The target is a PqqD family protein from an unclassified Gemmatimonadota bacterium.

Target sequence: MRLPTADPQVICCGVAGGAVLLSTEQEVYYGLNTVGAYVWEHLPPVCQTVEQLSAALSALHPDVPVESIRADIQELLDALGAHGLVHSPVGAPTCDDSVAPHSVS

Starting antibody Fv, numbered sequentially along each chain: VH: EVQLLESGGGLVQPGGSLRLSCAASGFHRFWSTLNWVRQAPGKGLEWVSSIDVESGETYYADSLKGRFTISRDNSKNTLYLQMNSLRAEDTAVYYCARLPFNSLDIWGQGTLVTVSS VL: QSVLTQPPSASGTPGQRVTISCTGTSSDIEDVNIISWYQQLPGTAPKLLIYGNKKRPSGVPNRFSGSKSGTSASLAISGLRSEDFADYYCGTLDIFDHVDVFGGGTRLEIK

Predicted starting complex, target first:
Amino acid sequence: MRLPTADPQVICCGVAGGAVLLSTEQEVYYGLNTVGAYVWEHLPPVCQTVEQLSAALSALHPDVPVESIRADIQELLDALGAHGLVHSPVGAPTCDDSVAPHSVS
Amino acid sequence: EVQLLESGGGLVQPGGSLRLSCAASGFHRFWSTLNWVRQAPGKGLEWVSSIDVESGETYYADSLKGRFTISRDNSKNTLYLQMNSLRAEDTAVYYCARLPFNSLDIWGQGTLVTVSS
Amino acid sequence: QSVLTQPPSASGTPGQRVTISCTGTSSDIEDVNIISWYQQLPGTAPKLLIYGNKKRPSGVPNRFSGSKSGTSASLAISGLRSEDFADYYCGTLDIFDHVDVFGGGTRLEIK
């Protein structure tokens, strides 16, 4: 499954324990912890698919099942999309808002 | 699905101690904070404490520093609130709630703590 | 510490529109803070109603809407129904101080 891309108007600043995202378009800040910052930093072009990102993060957390890591990544990506911080990959045919409200299990 | 289930509430005398638990299911460990929020009878919501699930960093409301300790057991996927030196004003329903990003999106049903002689 | 002020009560009749305000100081709400709204039905836990100032979670009807301008945010409820009798709280996260802040709550009565 292809990763979404970061919104070009979002500025990421590393901080102790994670990162802060500034949406310059919305004029709001968002906080990410260390793993959230890792996910953000590995959005395209660094990784292209959720599977690639999951494998990279799984290598750093061998005590966690990869299926759990993938589910966690997907939940975060959905939340980022719901806030307009990332966008669906190329190949989505519609101009509608592509991000559903957060609803992952 | 993500669910939060509180337990450990009850009747306790002033000066006593109590430990609340919040069992999380379907919850994964690494981008969220878990929170305790309380509500005294007939009153509004008051944030008590939070813990970053990944780093273990903890935060407390100023009025509660030194009396309450939040903690998490990753192996049990359980959040705790140790409450010491309890006072009548600590009487409340205590909720645990998840903050995955900017909003408390999942709430437990709450557990009642009554501090009375 | 930040303070979010809400009217203690509001009322309306079935079918009407009501708004509930949430006001903070310029240092607390006007900046980059995001406002959420929570609904608490009698005898139940709070439930997320509005996030990101104006977005609705899945399952929340579009008759609930949120807005924010400067130090003020509003929850609007159109087409009031008897089941909308609840307490409504605004809330925000200060991401730099790691503090969750709630308004005092607004009891909405349906007459």

All structures and outcomes here are computed predictions, unverified by measurement.

Problem: Do VH F101N and N102Q compromise recognition of the target?

Solution: Yes, predicted recognition is severely compromised. In the parent, the best design so far, Phe101 of CDR-H3 nestles among target Tyr30, Leu32, Leu80, His83 and Leu85, while Asn102 rests on Tyr30. The variant cannot be placed reliably. A small polar amide probably suits this greasy patch poorly, though either mutation could contribute.

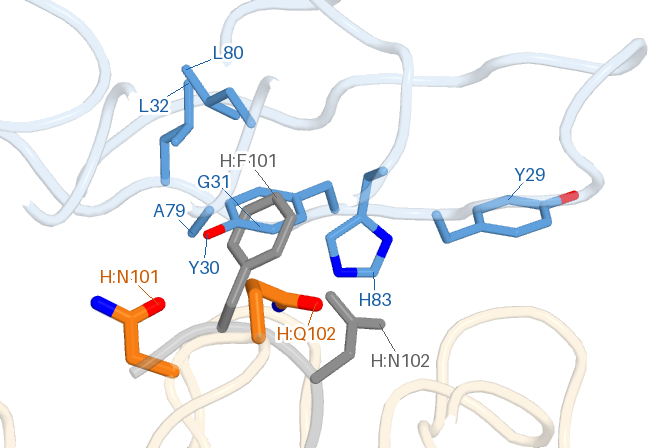
VH F101N and N102Q near target Tyr30, Leu32, Leu80 and His83, with old side chains gray, new ones orange and target residues blue. The close-ups each come from a single predicted structure, whose polar contacts are dashed; the discussion ignores those that don't recur across predictions.

Problem: What is the net effect on binding of VH F101R with VL G52R and K55R?

Solution: A large predicted loss, again without a trustworthy pose. In the parent's CDR-L2, Gly52 grazes target His83 and Lys55 lies against Ala82. Arginine may crowd that edge, and at VH 101 it would put a charge among leucines.

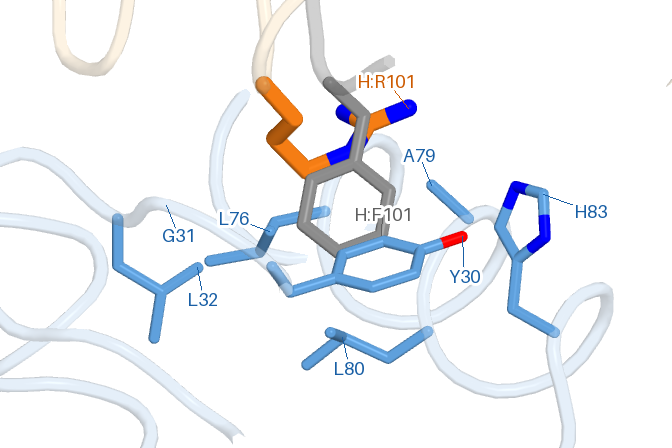
VH F101R near target Tyr30, Leu32, Leu76 and Leu80.

Problem: Could VH W31F and VL V32H boost binding to the target?

Solution: Yes, they likely boost binding, and this variant becomes the parent. In CDR-H1, Trp31 lies against target Asp72, Glu75 and Leu76; the smaller Phe31 instead meets Val35 and hydrogen-bonds to Asn33 through its backbone. VH Arg29 gains salt bridges to Asp72 and Glu75. In CDR-L1, His32 keeps valine's backbone pairing with target Tyr29 and adds a hydrogen bond to the Glu27 backbone. Either mutation may drive the gain.

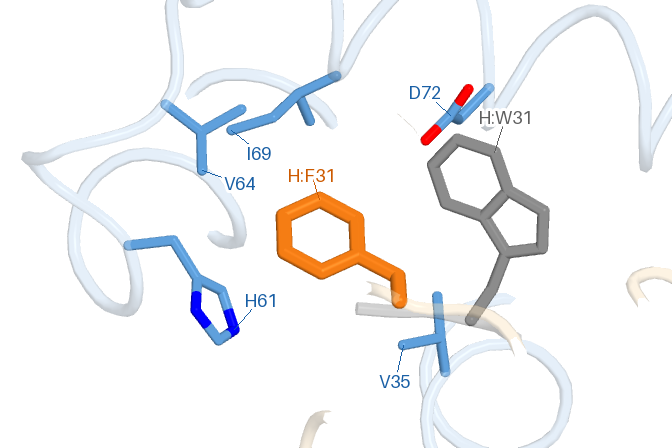
VH W31F near target Val35, Ile69 and Asp72, with the old binder laid onto the new pose.

Problem: Predict the outcome of VH Y59F and VL L93S on complex formation.

Solution: Complex formation is predicted to be disfavoured. Neither position, in CDR-H2 and CDR-L3 respectively, touches the target steadily before or after. VH Phe30 even gains contact with target Leu57, so the contacts do not explain the loss.

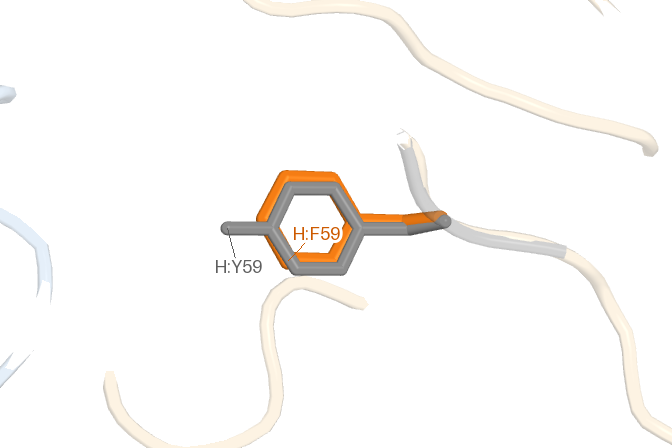
VH Y59F, with the old binder laid onto the new pose and no target residue close enough to draw.

Problem: Is recognition compromised by VH F31Y and VL I95T?

Solution: Yes, heavily, according to the model. Tyr31 leaves target Val35 for Asp72, Glu75 and Leu76, hydrogen-bonding to Glu75, and VH Arg29 loses its salt bridges. In CDR-L3, Ile95 covers target Val20, Tyr29, Tyr30 and Gly31, whereas threonine reaches only Val20. Both mutations add polarity where nonpolar packing seems preferred.

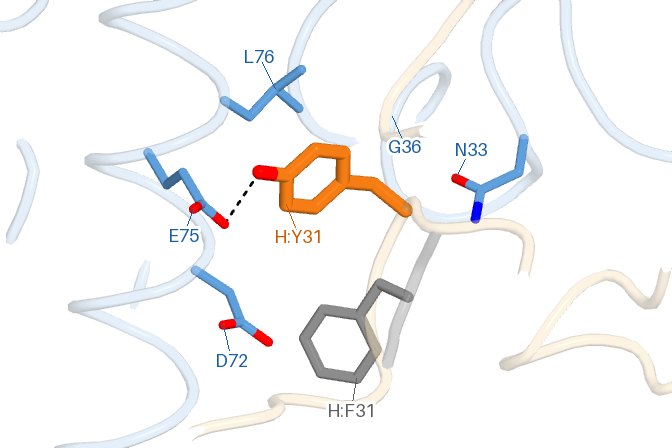
VH F31Y near target Asp72, Glu75 and Leu76, with the old binder laid onto the new pose.

Problem: What is the net effect when the parent acquires VL I29V and H98Q?

Solution: A net gain in predicted binding, and both mutations carry forward. In CDR-L1, Val29 brushes target Tyr29, where isoleucine has no steady contact. In CDR-L3, Gln98 only skims target Ala16, as histidine does. Such faint contacts leave the gain largely unexplained.

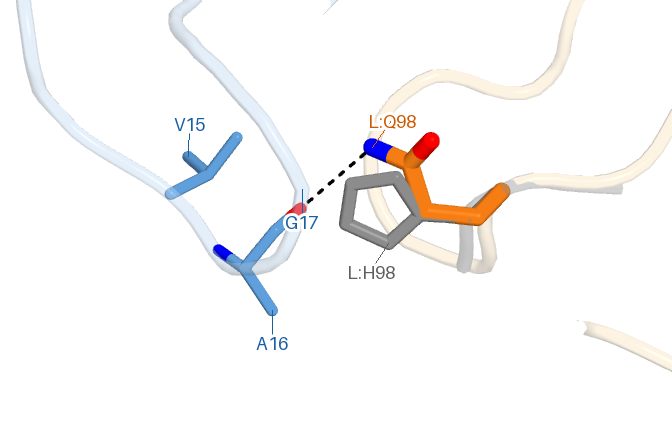
VL H98Q near target Val15, Ala16 and Gly17.

Problem: Could VH H28S and F30L, with VL K54N, strengthen binding?

Solution: Yes, stronger binding is expected, making this the new parent. Ser28 hydrogen-bonds to target Asp72, which His28 only grazes. Leu30 keeps phenylalanine's contact with target His61 and trades Val64 for Ile69, while VH Phe31 now reaches Leu57. Smaller neighbours may let that ring settle deeper between the target's helices. VL 54 makes no steady contact in either form.

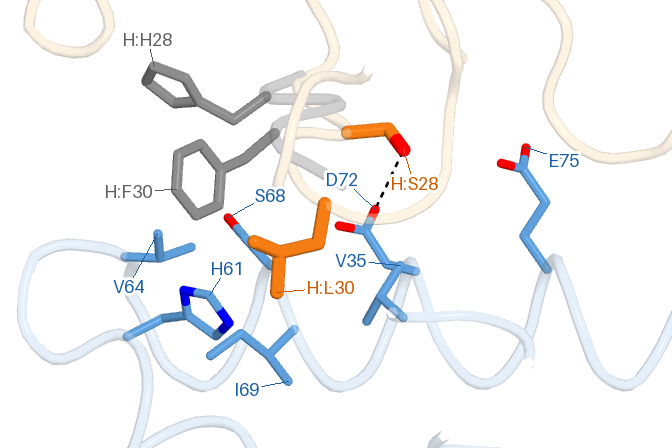
VH F30L and H28S near target His61, Val64, Ile69 and Asp72.

Problem: Predict how VL I34P and I95P affect complex formation.

Solution: It is predicted to be disfavoured. Pro34 keeps target Val28 but loses Tyr30, and Pro95 keeps Tyr29 but loses Val20 and Gly31. VH Ser28 and Phe31 also lose their hydrogen bonds, although others form. Proline is short and constrains the backbone, so it probably covers these target strands less well than isoleucine.

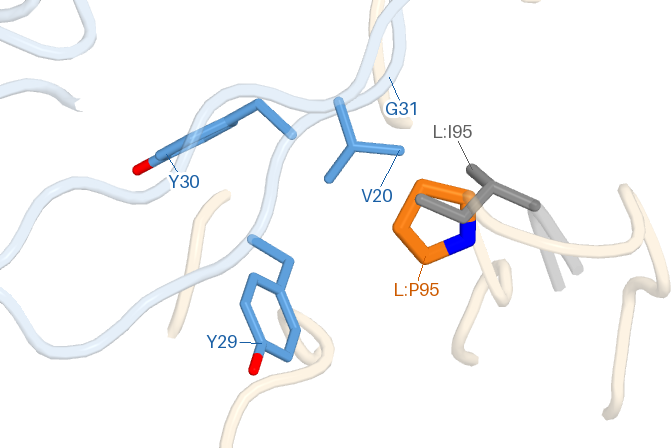
VL I95P near target Val20, Tyr29, Tyr30 and Gly31.

Problem: Do VH F27M and R98Y compromise recognition?

Solution: Yes, predicted recognition drops sharply, and no dependable pose emerges. The parent's Phe27 only brushes target Ser68 and Asp72, but Arg98 in CDR-H3 forms a salt bridge with Glu75. Removing that positive charge is a plausible cause, though Phe27 may also support its loop.

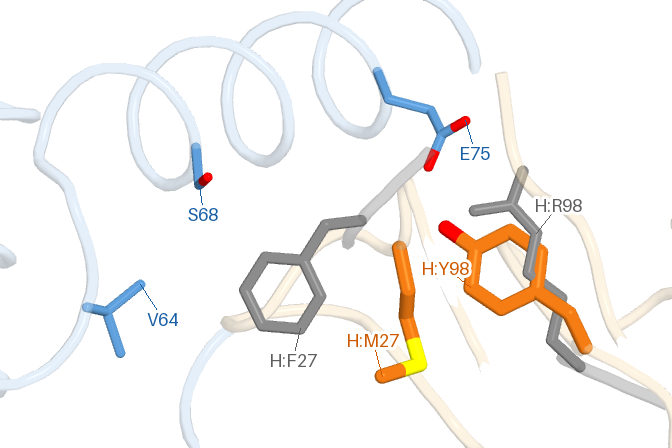
VH F27M and R98Y near target Val64, Ser68 and Glu75, with the variant laid onto the earlier design's pose.

Problem: What is the net effect of VH E54G and VL I34P?

Solution: A large loss in modelled binding. Glu54 of CDR-H2 lies against target Val35 and His61 and hydrogen-bonds to the latter; glycine, lacking a side chain, scarcely reaches either. Pro34 again gives up target Tyr30, and VH Phe101 loses Leu76. Both mutations thin the interface, so their shares are unclear.

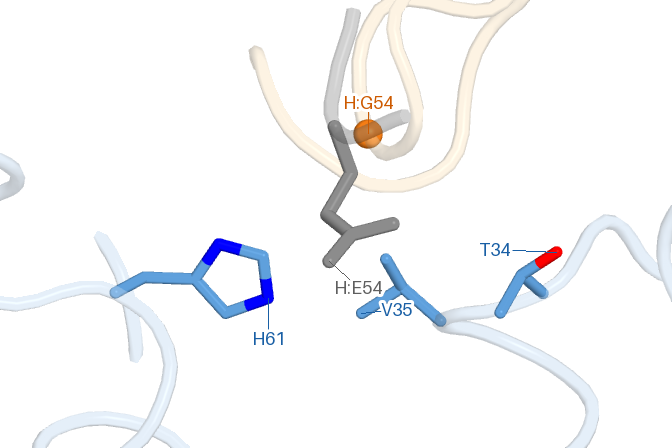
VH E54G near target Thr34, Val35 and His61.

Problem: Could VH R29L and VL N33K boost binding?

Solution: No, binding likely stays level, and the parent is retained. Arg29 by now only skims target Asp63, Val64 and Asp72, so leucine's lack of contact seems to cost little. Lys33 rests on target Tyr29 just as asparagine does.

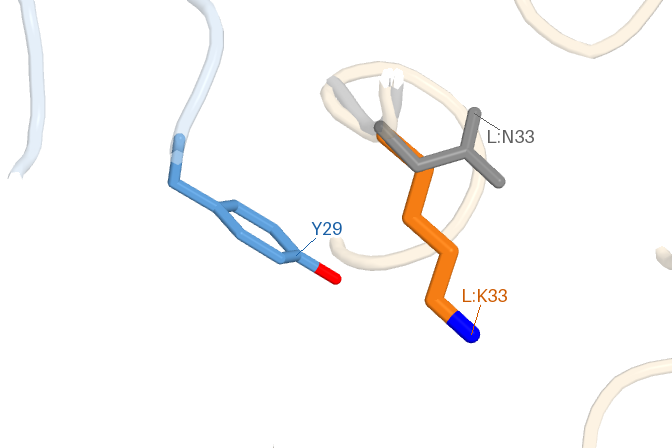
VL N33K beside target Tyr29.

Problem: Predict the outcome of VH S28V and S32Y on complex formation.

Solution: It is predicted to be strongly disfavoured. Val28 touches target Asp72 but cannot supply serine's hydroxyl. Ser32 grazes target Asn33, whereas the bulky Tyr32 hydrogen-bonds to Glu75. VH Phe31 loses Asn33 and Leu57, and VH Phe101 loses Leu76, suggesting that the added bulk unseats both rings.

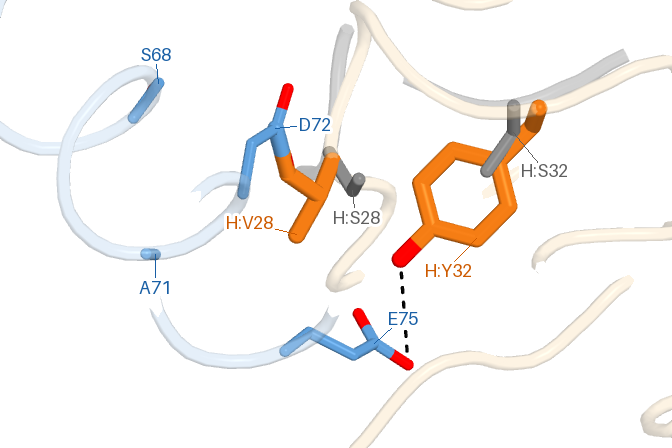
VH S28V and S32Y near target Ser68, Asp72 and Glu75.

Problem: Do VH S32A and VL F96Y compromise recognition?

Solution: No, predicted recognition is essentially unaffected, and the parent stays. Ala32 is small and grazes target Asn33 as serine does. Tyr96 gives up phenylalanine's contact with target Tyr29, and VL Val29 and Asn33 let go of it too. New contacts from VH Thr33 to target Asn33 and from VH Asp52 to target Thr34 may compensate.

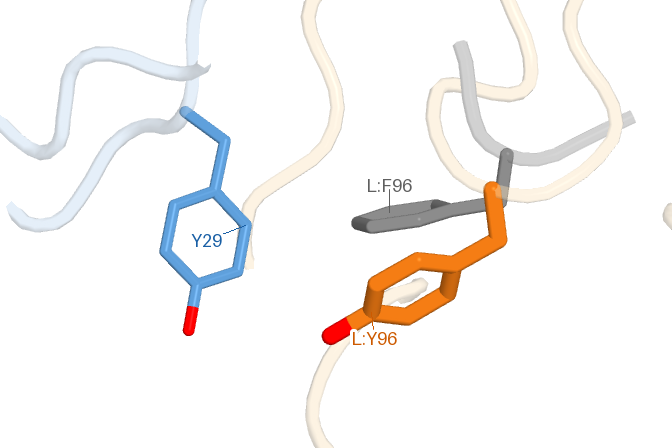
VL F96Y near target Tyr29.

Problem: What is the net effect of VH F27H and F101G?

Solution: A large predicted loss. His27 gives up only faint contacts. Gly101, however, merely brushes target Tyr30 and Gly31, vacating the pocket that phenylalanine fills among Leu32, Leu76, Ala79, Leu80, His83 and Leu85. With the asparagine and arginine variants, this points to a need for hydrophobic bulk, although none changes position 101 alone.

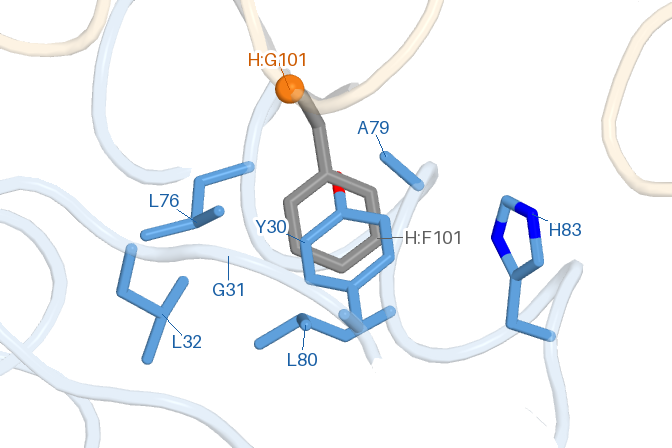
VH F101G near target Tyr30, Leu32, Leu76 and Leu80.

Problem: Could VH L30N and VL K55P tighten binding?

Solution: No, they likely weaken it. Asn30 abandons target His61 and Ile69 to hydrogen-bond with Asp72, while VH Ser28 loses its own bond there and VH Phe31 slips from Val39 and Leu57. Pro55 keeps lysine's contacts with target Ala82 and His83, so the lost packing in CDR-H1 is the more apparent explanation.

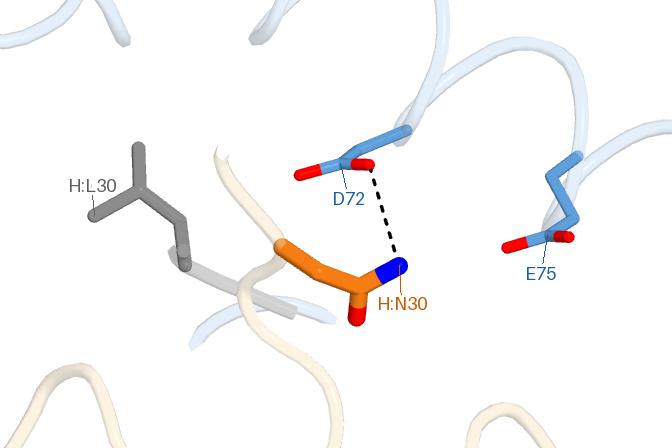
VH L30N near target Asp72 and Glu75, with the old binder laid onto the new pose.

Problem: Predict the effect of VH N102D with VL N33L and K55R on complex formation.

Solution: The model disfavours it. Asp102 exchanges asparagine's packing on target Tyr30 and hydrogen bond to the Gly31 backbone for a bond to His83. Leu33 loses target Tyr29, as does VL Val29. Arg55 adds a hydrogen bond to the target Ala82 backbone, apparently too little to offset the looser hold on the strand.

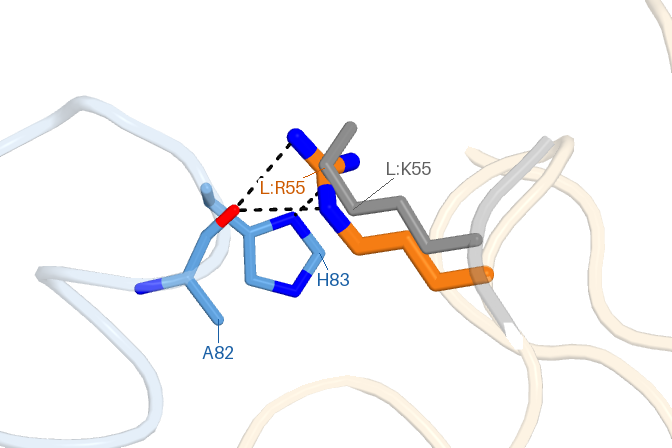
VL K55R beside target Ala82 and His83.

Problem: Do VH F31Y and VL F96S compromise recognition?

Solution: Yes, severely, in the prediction. Tyr31 again hydrogen-bonds to target Glu75, forfeiting Asn33, Val35, Val39, Leu57 and Ile73. Its hydroxyl probably disfavours burial in that nonpolar pocket. Ser96 and VL Val29 and Asn33 lose target Tyr29, but similar losses are tolerated in the F96Y variant, which casts more suspicion on Tyr31.

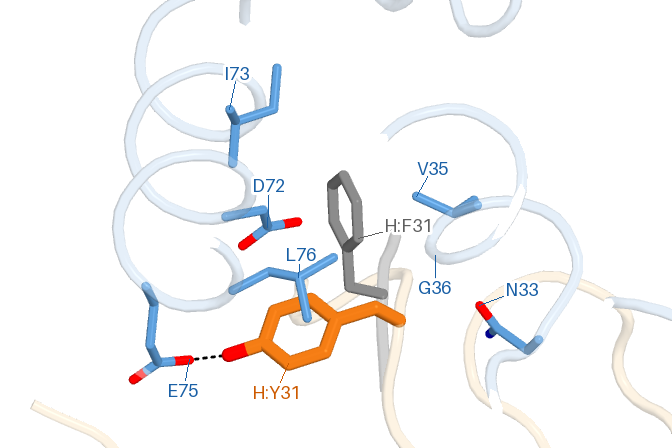
VH F31Y near target Val35, Asp72, Glu75 and Leu76.

Problem: What is the net effect of VH S28L and L30F?

Solution: A net loss in predicted binding. Leu28 only skims target Asp72, losing serine's hydrogen bond. Phe30 spreads further than leucine, adding target Val35, Val64 and Asp72, and its backbone bonds to Asn33 and Asp72. Yet VH Phe31 loses Asn33 and Leu57, and VH Phe101 loses Leu76. The larger residue may gain its contacts at these rings' expense.

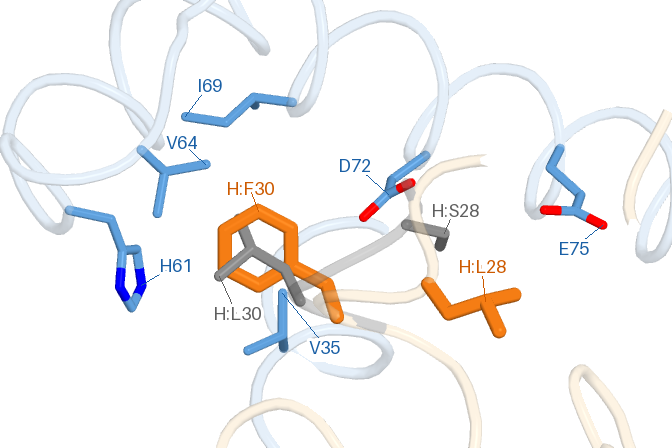
VH L30F and S28L near target Val35, His61, Ile69 and Asp72.

The best design is the parent made in step seven, carrying VH H28S, F30L and W31F and VL I29V, V32H, K54N and H98Q. It is predicted to bind far better than the start, with a confidently modelled interface.

Final sequence: VH: EVQLLESGGGLVQPGGSLRLSCAASGFSRLFSTLNWVRQAPGKGLEWVSSIDVESGETYYADSLKGRFTISRDNSKNTLYLQMNSLRAEDTAVYYCARLPFNSLDIWGQGTLVTVSS VL: QSVLTQPPSASGTPGQRVTISCTGTSSDVEDHNIISWYQQLPGTAPKLLIYGNNKRPSGVPNRFSGSKSGTSASLAISGLRSEDFADYYCGTLDIFDQVDVFGGGTRLEIK

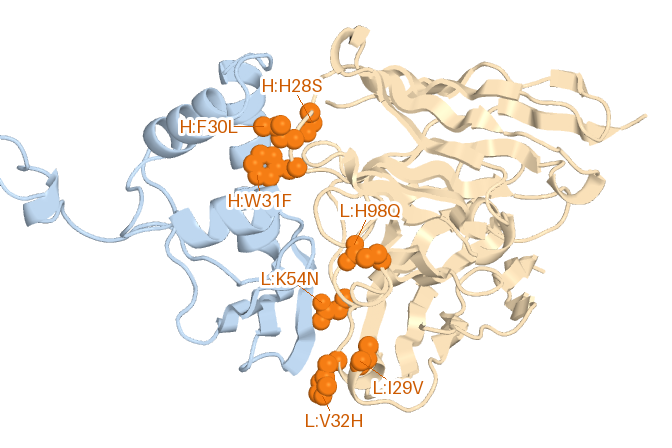
The final complex, with the target pale blue, the binder pale orange and side chains that differ from the start as orange spheres.

Because every step combines mutations, preferences at single positions remain inferences. The predictions favour two phenylalanine anchors: VH Phe101 among target Tyr30, Leu32, Leu76 and Leu80, and VH Phe31 among Val35, Val39, Leu57 and Ile73. Around them they favour a small hydroxyl at VH 28 for target Asp72, leucine at VH 30 for Ile69, a small residue at VH 32, glutamate at VH 54 for His61, arginine at VH 98 for Glu75 and asparagine at VH 102 for the Gly31 backbone. Along the target strand from Glu27 to Gly31, they favour backbone pairing by VL His32 and packing by isoleucines at VL 34 and 95.

The predictions disfavour polar or tiny replacements for the anchors, extra bulk around VH Phe31 and prolines against the strand. New hydrogen bonds to the target's acidic rim do not appear to repay lost hydrophobic packing.